Substitutions in a three-helix minibinder against the peptidylprolyl isomerase of Emiliania huxleyi

The peptidylprolyl isomerase of Emiliania huxleyi poses a mixed chemical problem. Its binding site has greasy and aromatic side chains, among them F35, M51, V54, I55, Y81 and I89, but the acids E17, D36, D46 and E53 lie among them, and the loops expose backbone groups that look for hydrogen-bonding partners. A binder must therefore bury hydrophobic surface without leaving charge or polar backbone unanswered. The binder here is a minibinder of 89 residues. Every structure and every outcome below is computed; none has been measured in an assay.

The target sequence is: GLTKRVVRAGTGECPSEGQSVEVHYTGSLADGSVFDSSRSRGKPIDFTLGMGEVIPGWDLGVSSMQVGEAAVLTIPPEFGYGSSGAGPIPPNATLTFEVELVS

The starting binder sequence is: SMKLRLLAAYRNLPRFVPEYQALAEEDAGKMDAKRMAMIHRHAQKMLRKMKAYLKENPDDEEMKAVAADHEKLVRQYKPLVKIAKRANQ

Backbone model:
Amino acid sequence: GLTKRVVRAGTGECPSEGQSVEVHYTGSLADGSVFDSSRSRGKPIDFTLGMGEVIPGWDLGVSSMQVGEAAVLTIPPEFGYGSSGAGPIPPNATLTFEVELVS
Amino acid sequence: SMKLRLLAAYRNLPRFVPEYQALAEEDAGKMDAKRMAMIHRHAQKMLRKMKAYLKENPDDEEMKAVAADHEKLVRQYKPLVKIAKRANQ
């Protein structure tokens, strides 16, 4: 299922539903190939937590993170792009995201 | 990438069953009206981003189809938000 492995601890409260968050990430497929990264663009992305603007694994995973936390999210397809896939994401893909909650 | 974020937003937008209009209206009446309005507002935002993406990527047939279907879903939301607001009063 959906799992999180903390790489670097953060501090303070976890963000709430409806809060705007900024996240750095690198996403990879099971074969290790990177399909997307905010770090190659030089700035984090922002989204409103819990509103479905991102895949469910992110809404759940980021909601458990503190500011400054870095973690690896392992996202099974039911919390990702499912049996359909999307663009470079094949059907039934488990995704690995290295995520840092910047603010 | 922006494309993957837009595809996720499209996939995640809650669906009502338009073939069964009465069921869609009944389900809307059970939902929190503020949350429904928020979802609708965010869905409209993502539609604008899909259209902006397509302006820069006019031959992306996948995103054309997604944006068209997403637009239909957004239009479906407007009357359902009104129903939820009345039901929550």
């Amino acid at each position: 299922g959906l799992t999180k492995r903390v790489v670097r601890a953060g501090t303070g409260e976890c963000p709430s539903e409806g809060q705007s968050v900024e996240v750095h990430y690198t996403g990879s497929l099971a074969d290790g190939s990177v399909f997307d990264s905010s770090r190659s663009r030089g700035k984090p992305i922002d989204f409103t937590l819990g509103m479905g603007e991102v895949i469910p694994g992110w809404d759940l995973g980021v909601s458990s993170m503190q500011v400054g936390e870095a973690a690896v999210l392992t996202i099974p397809p039911e919390f990702g792009y499912g049996s359909s896939g999307a663009g470079p994401i094949p059907p039934n893909a488990t995704l690995t995201f290295e995520v840092e909650l910047v603010s | 990438s922006m494309k993957l974020r837009l595809l996720a937003a499209y996939r995640n937008l809650p669906r009502f069953v338009p073939e069964y209009q009465a069921l869609a209206e009944e389900d809307a009446g059970k939902m929190d009206a503020k949350r429904m309005a928020m979802i609708h507002r965010h869905a409209q935002k993502m539609l604008r981003k899909m259209k902006a993406y397509l302006k820069e990527n006019p031959d992306d047939e996948e995103m054309k189809a997604v944006a068209a279907d997403h637009e239909k879903l957004v239009r479906q939301y407007k009357p359902l938000v009104k129903i939820a607001k009345r039901a929550n009063q």

Substitutions are tried in rounds, each on the running best, which changes only when a round yields a design predicted to be better.

In comparison to the running best, here the starting design, the binder carrying A8G, R35L and K45A shows a plain predicted loss of affinity for the target. Residue 8 lies in helix 1, and residues 35 and 45 lie in helix 2. Neither design has a placement on the target that can be trusted, so contacts cannot explain the result. Two of the three substitutions remove positive charge, which may be unhelpful beside a site rich in acids. The starting design stays.

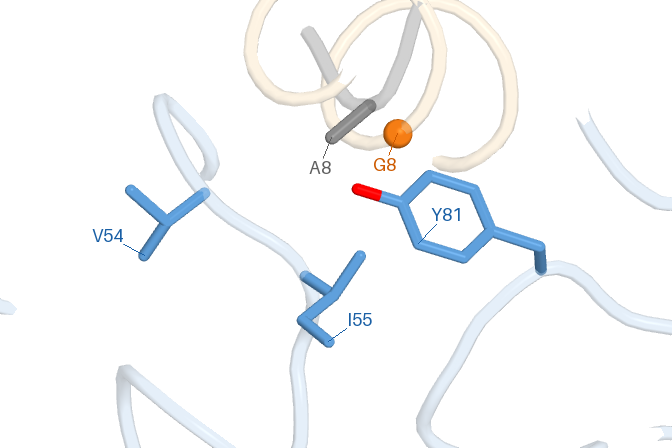
Close-up of A8G near the target's V54, I55 and Y81, with the old side chain in gray, the new one in orange and the target's residues in blue. Each close-up shows one of several predicted models, with close polar atoms joined by dashes; the discussion ignores those that don't recur across predictions.

Swapped into the running best, the K3H and R11Q changes boost predicted binding to the target by a large margin. Both residues are in helix 1. A dependable pose now appears, in which Q11 lies against the target's Y81 and its side chain hydrogen-bonds to the backbone of G85, while H3 has no lasting contact. A neutral amide may suit this polar loop better than a charged arginine, but the two substitutions arrive together and share the credit. Both are carried forward.

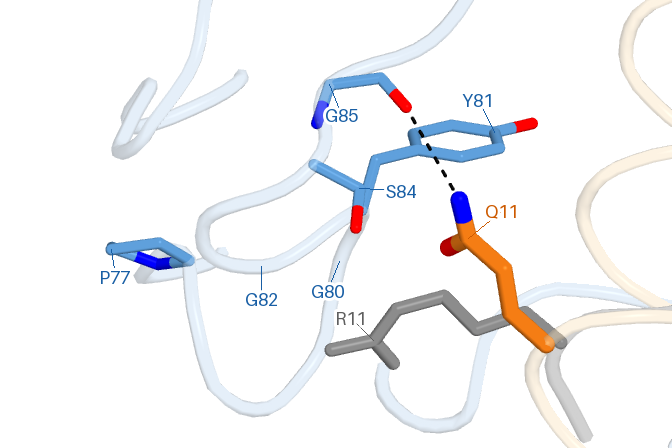
Close-up of R11Q with the target's P77, G80, Y81, G82, S84 and G85.

It is R5E that is being evaluated, and the resulting binder is predicted to be a far looser binder of the target than the running best. In the running best, R5 on helix 1 hydrogen-bonds through its side chain to the backbone of the target's D46 and forms a salt bridge with E53. With glutamate there, the model no longer settles on a reliable pose. The likely reason is charge: an acid replaces a base beside another acid. R5 is kept.

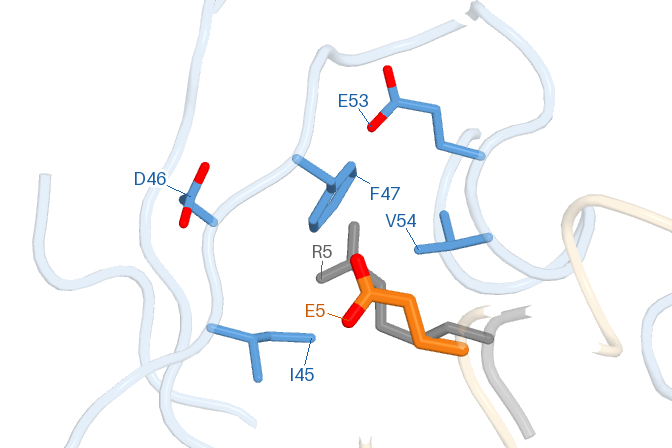
Close-up of R5E with the target's I45, D46, F47, E53 and V54.

Predicted binding with L7A and N12S worsens greatly. On helix 1, L7 rests on the target's A86, and N12 touches G52 while its side chain hydrogen-bonds to the backbone of G52 and V54. The altered binder has no trustworthy placement, so its own contacts cannot be read. Both new side chains are smaller, and together they may offer too little to hold this version of the interface; the round cannot say which matters more. Neither is adopted.

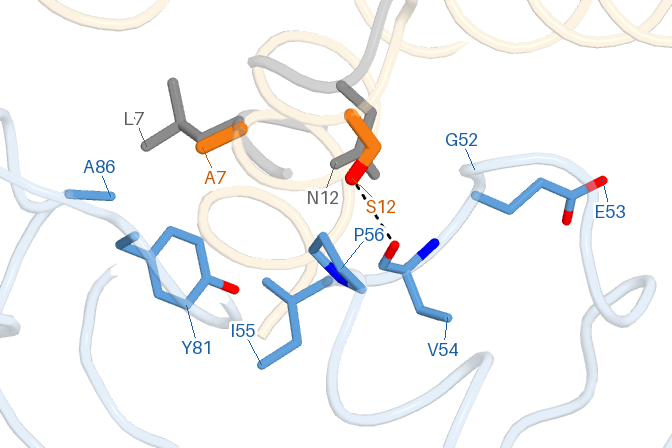
Close-up of N12S and L7A with the target's G52, E53, V54, I55, P56, Y81 and A86.

For the binder carrying L4F and L7N, the association with the target is predicted to be disfavored relative to the running best, by a plain margin. L4 packs against the target's F35, D36, Y81, A86 and I89, and its backbone hydrogen-bonds to Y81. F4 keeps that bond and most of the packing, but exchanges Y81 for P88. N7 still touches A86, and the binder's E62 gains a side-chain hydrogen bond to the backbone of G87. The contact list thus hardly accounts for the loss; a polar asparagine against A86 may be a poorer match than leucine. The running best is unchanged.

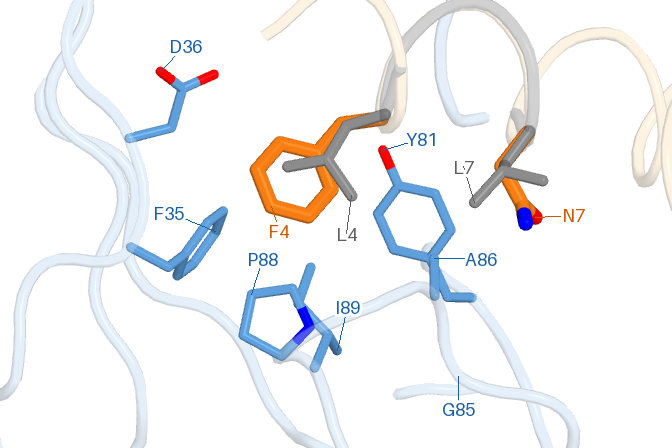
Close-up of L4F and L7N with the target's F35, D36, Y81, G85, A86, P88 and I89.

In comparison to the running best, the binder carrying R5K, A8F and Q11Y shows a large predicted loss of affinity for the target. All three positions are on helix 1. R5 bonds to the backbone of the target's D46 and pairs with E53, A8 nestles against V54, I55 and Y81, and Q11 meets Y81 and the backbone of G85. No reliable pose survives the changes. Phenylalanine is far bulkier than alanine and may not fit at position 8, though the round does not separate it from its two companions. All three are dropped.

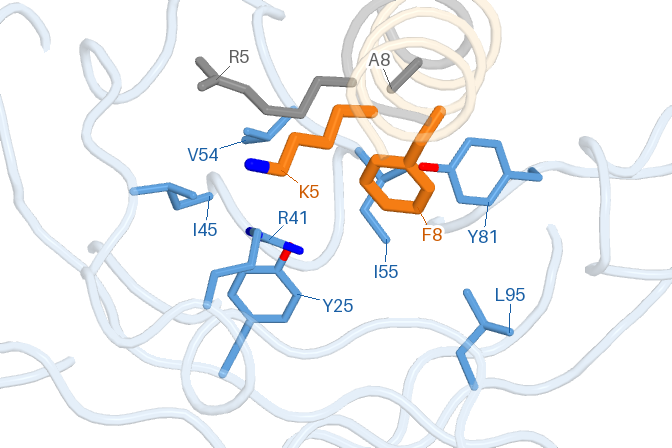
Close-up of A8F and R5K, with the variant laid onto the earlier design's pose, near the target's Y25, R41, I45, V54, I55, Y81 and L95.

Swapped into the running best, the S1P and H42Y changes impair predicted binding to the target severely. S1, in the loop before helix 1, hydrogen-bonds through its backbone to the target's Y25 and D36. H42, on helix 2, packs against T48, M51 and E53 and hydrogen-bonds to E53. Once both are replaced, the binder's position becomes uncertain. Tyrosine is larger than histidine and may crowd that spot, but the part played by S1P is unresolved. S1 and H42 remain.

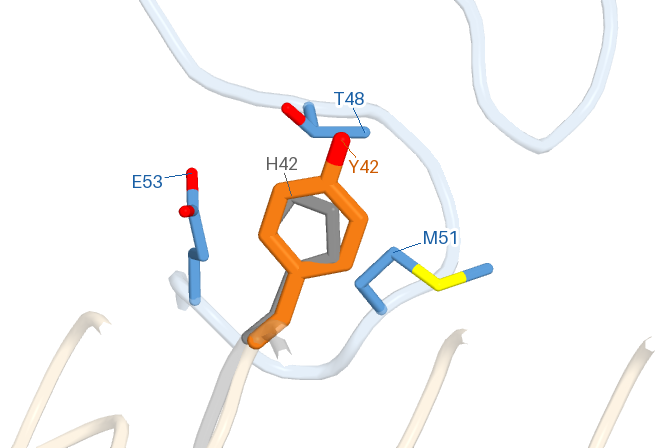
Close-up of H42Y with the target's T48, M51 and E53.

It is S1F with R35Y that is being evaluated, and the resulting binder is predicted to be a much looser binder of the target than the running best. S1 again supplies backbone hydrogen bonds to the target's Y25 and D36, while R35 on helix 2 lies along E17 and forms a salt bridge with it. The variant gives no pose firm enough to interpret. Tyrosine carries no positive charge with which to answer E17, a probable part of the loss, although S1F may contribute as well. Neither substitution is retained.

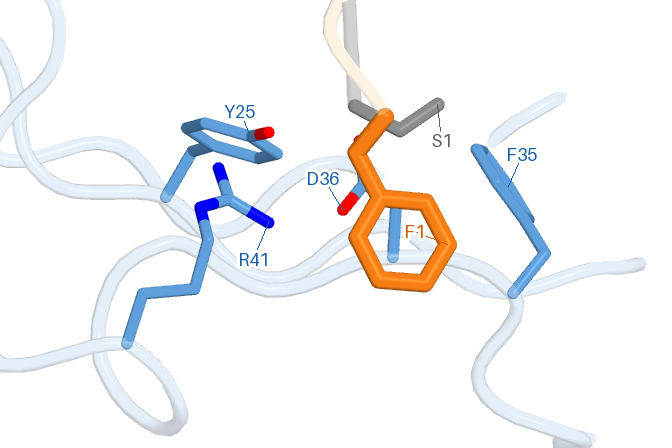
Close-up of S1F with the target's Y25, F35, D36 and R41.

Predicted binding with L7A, now tested alone, worsens greatly. L7 touches the target's A86, and without it the model loses its grip on where the binder sits. Alanine presents less hydrophobic surface, which may be the cause, yet one contact with A86 seems a modest basis for so large an effect. The result does show that L7A is enough by itself to undo this version of the binder, whatever N12S adds in the earlier pair. Leucine stays.

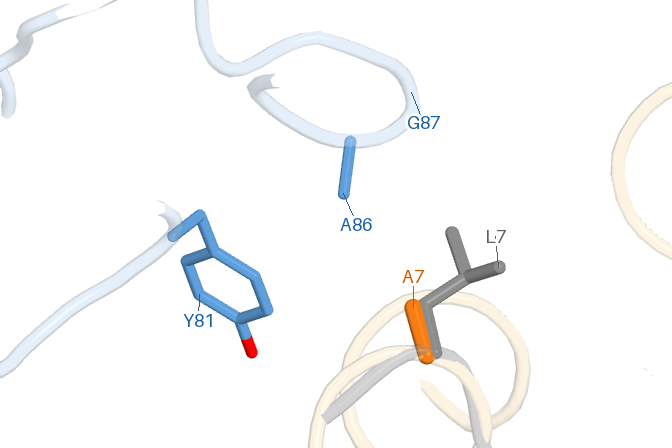
Close-up of L7A with the target's Y81, A86 and G87.

For the binder carrying M38R, M46A and Y77F, the association with the target is predicted to be plainly disfavored relative to the running best. On helix 2, R38 still packs on the target's M51 as M38 does, but A46 gives up the contact that M46 has with E53. Position 77, on helix 3, has no lasting contact either way. The whole pose shifts: L4 leaves I89, R5 loses its salt bridge with E53, and Q11 loses its bond to the backbone of G85. Those losses probably explain the outcome, but not which substitution sets them off. None is kept.

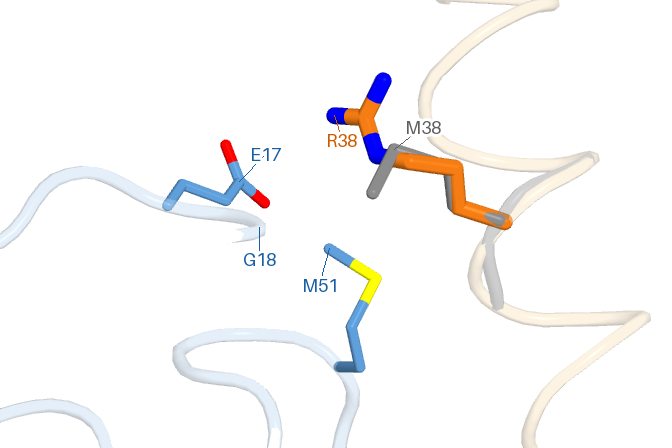
Close-up of M38R with the target's E17, G18 and M51.

In comparison to the running best, the binder carrying N12S, P18A and V74I shows a plain predicted gain in affinity for the target. S12 still touches the target's G52 and its side chain still bonds to the backbone of V54, but the bond to the backbone of G52 is gone. Positions 18, on helix 1, and 74, on helix 3, make no steady contact before or after. Elsewhere L7 reaches Y81, R15 packs on F79 and F16 on M51, while Q11 loses its bond to the backbone of G85. The added packing may outweigh the lost hydrogen bonds. All three substitutions enter the running best, with the credit undivided.

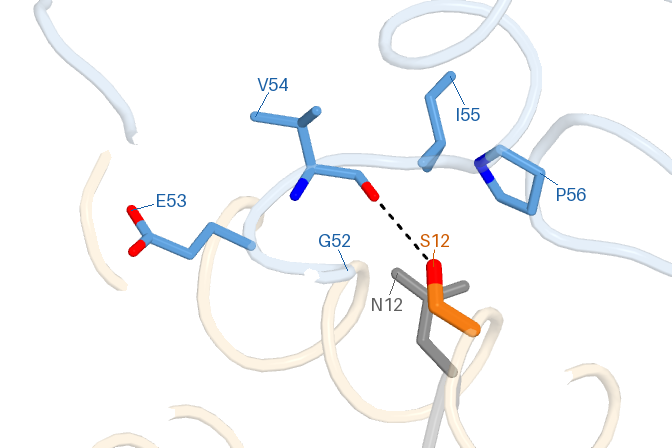
Close-up of N12S with the target's G52, E53, V54, I55 and P56.

Swapped into the running best, the S12V, R35K and K45H changes impair predicted binding to the target severely. S12 bonds to the backbone of the target's V54, R35 pairs with E17, and K45 on helix 2 forms a salt bridge with E53. The new binder has no placement worth reading. Valine has no polar side-chain group to replace the serine's hydrogen bond, which may be part of the problem, but all three positions change at once. The running best stands.

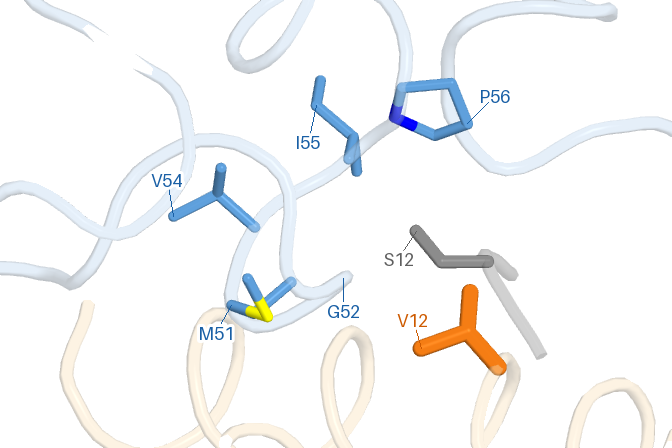
Close-up of S12V with the target's M51, G52, V54, I55 and P56.

It is P14K with D69E that is being evaluated, and the resulting binder is predicted to be a plainly tighter binder of the target than the running best. Neither position, 14 on helix 1 or 69 on helix 3, has a steady contact with the target before or after. The differences lie elsewhere: Q11 gains a hydrogen bond to S84 and R15 one to the backbone of E78, while F16 loses M51. Those two polar contacts may account for the gain, though how the substitutions bring them about is unclear. Both are carried forward.

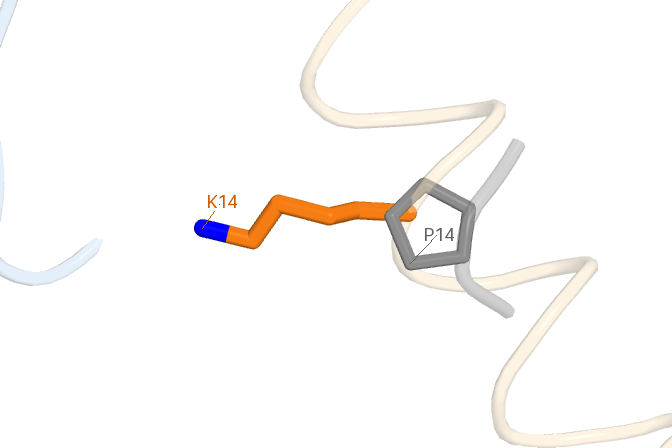
Close-up of P14K, where no target residue is close enough to be drawn.

Predicted binding with M46A improves plainly. M46 only grazes the target's E53, and A46 does not touch the target at all. A greasy side chain beside an acid probably has little to lose, but the contacts do not show why removing it should help. Here the substitution stands alone, so the credit is its own, and it joins the running best.

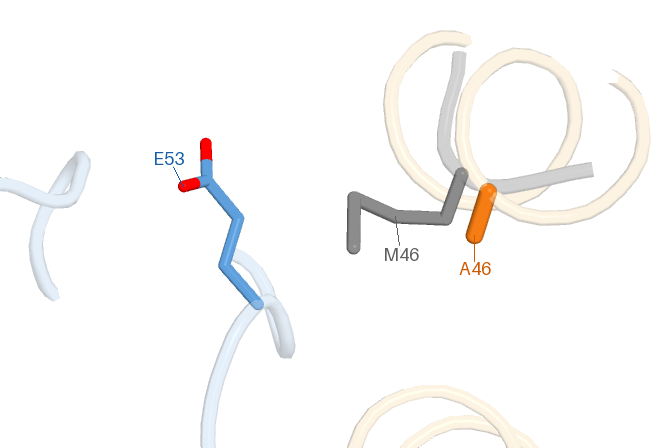
Close-up of M46A with the target's E53.

For the binder carrying E25K, the association with the target is predicted to be on par with the running best. This position on helix 1 has no lasting contact with the target as glutamate or as lysine, so even a reversal of charge probably has little to act on. The glutamate is retained.

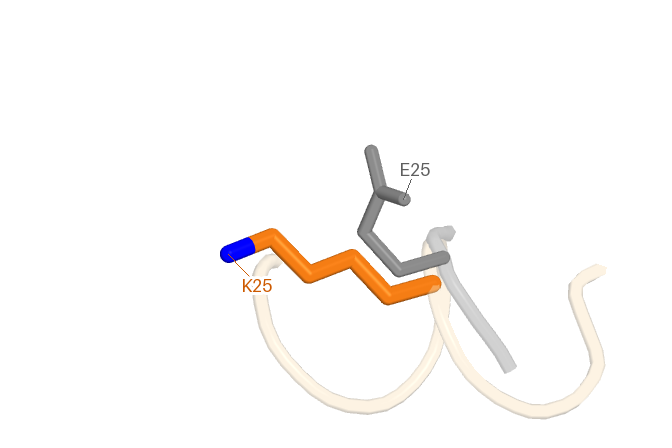
Close-up of E25K, where no target residue is close enough to be drawn.

In comparison to the running best, the binder carrying L7A shows a plain predicted gain in affinity for the target. This is the substitution that fails badly alone in an earlier background. Now L7 packs on both the target's Y81 and A86; A7 keeps Y81 and gives up A86, while L4 gains contact with Y81. The smaller side chain may leave room for L4 there. Which of the intervening substitutions makes alanine acceptable is not known. L7A is adopted.

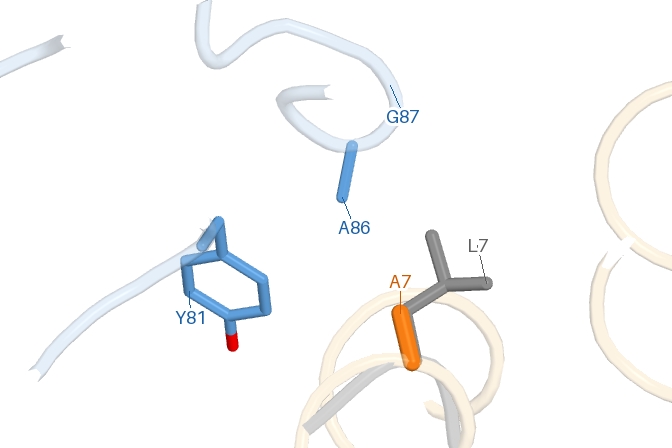
Close-up of L7A with the target's Y81, A86 and G87.

Swapped into the running best, the S12N and A37E changes do not appreciably alter predicted binding to the target. N12 regains a side-chain bond to the backbone of the target's G52, keeps the one to V54 and still touches G52; position 37, on helix 2, has no steady contact either way. S1 gains a backbone bond to Y25, L4 gains P88, and Q11 gains the backbone of G85 but loses S84 and the backbone of Y81. A7 also leaves Y81. Gains and losses seem to cancel, and the running best is left as it was.

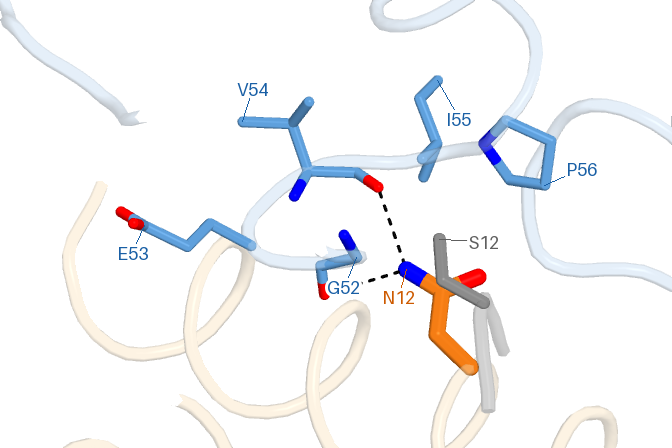
Close-up of S12N with the target's G52, E53, V54, I55 and P56.

The overall best is therefore the design that adopts L7A, and it is predicted to be far better than the starting one. It differs from the start by K3H, L7A, R11Q, N12S, P14K, P18A, M46A, D69E and V74I.

The final binder sequence is: SMHLRLAAAYQSLKRFVAEYQALAEEDAGKMDAKRMAMIHRHAQKALRKMKAYLKENPDDEEMKAVAAEHEKLIRQYKPLVKIAKRANQ

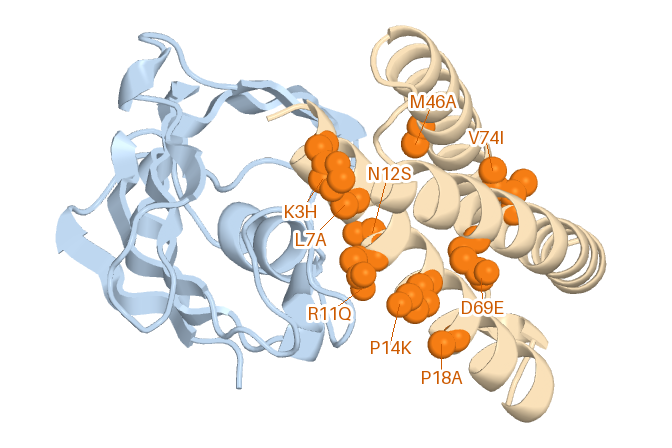
The whole final complex, with the target in pale blue, the binder in pale orange and the side chains that differ from the start as orange spheres.

What this target wants, as far as the predictions show, is a close-fitting helix 1 supported by helix 2. They favor leucine at position 4, against F35, Y81, A86 and I89, and a positive charge at position 5, near D46 and E53; glutamate there is the clearest thing to avoid, since it fails alone. Position 8 appears to need a small side chain, as both glycine and phenylalanine appear only in losing combinations. Position 7 depends on its surroundings: leucine is favored early, alanine later. Glutamine suits position 11, beside Y81 and the loop at S84 and G85, and a small polar residue suits position 12, where serine and asparagine both serve the backbone of V54; valine appears there only in a losing combination.

On helix 2, arginine at position 35 answers E17, and its replacements by leucine, tyrosine and lysine all occur in losing groups, so the preference is likely but not isolated. M38 and I39 offer greasy surface to M51, and H42 meets T48, M51 and E53. Helix 3 adds E62, which touches A86 and bonds to the backbone of G87. Positions without steady contact, such as 14, 25 and 46, tolerate change, and some changes there are predicted to help. The predictions favor matching charge to the acids, polar side chains to the loop backbone and modest size to the tight spots, and judging each substitution again when its background changes.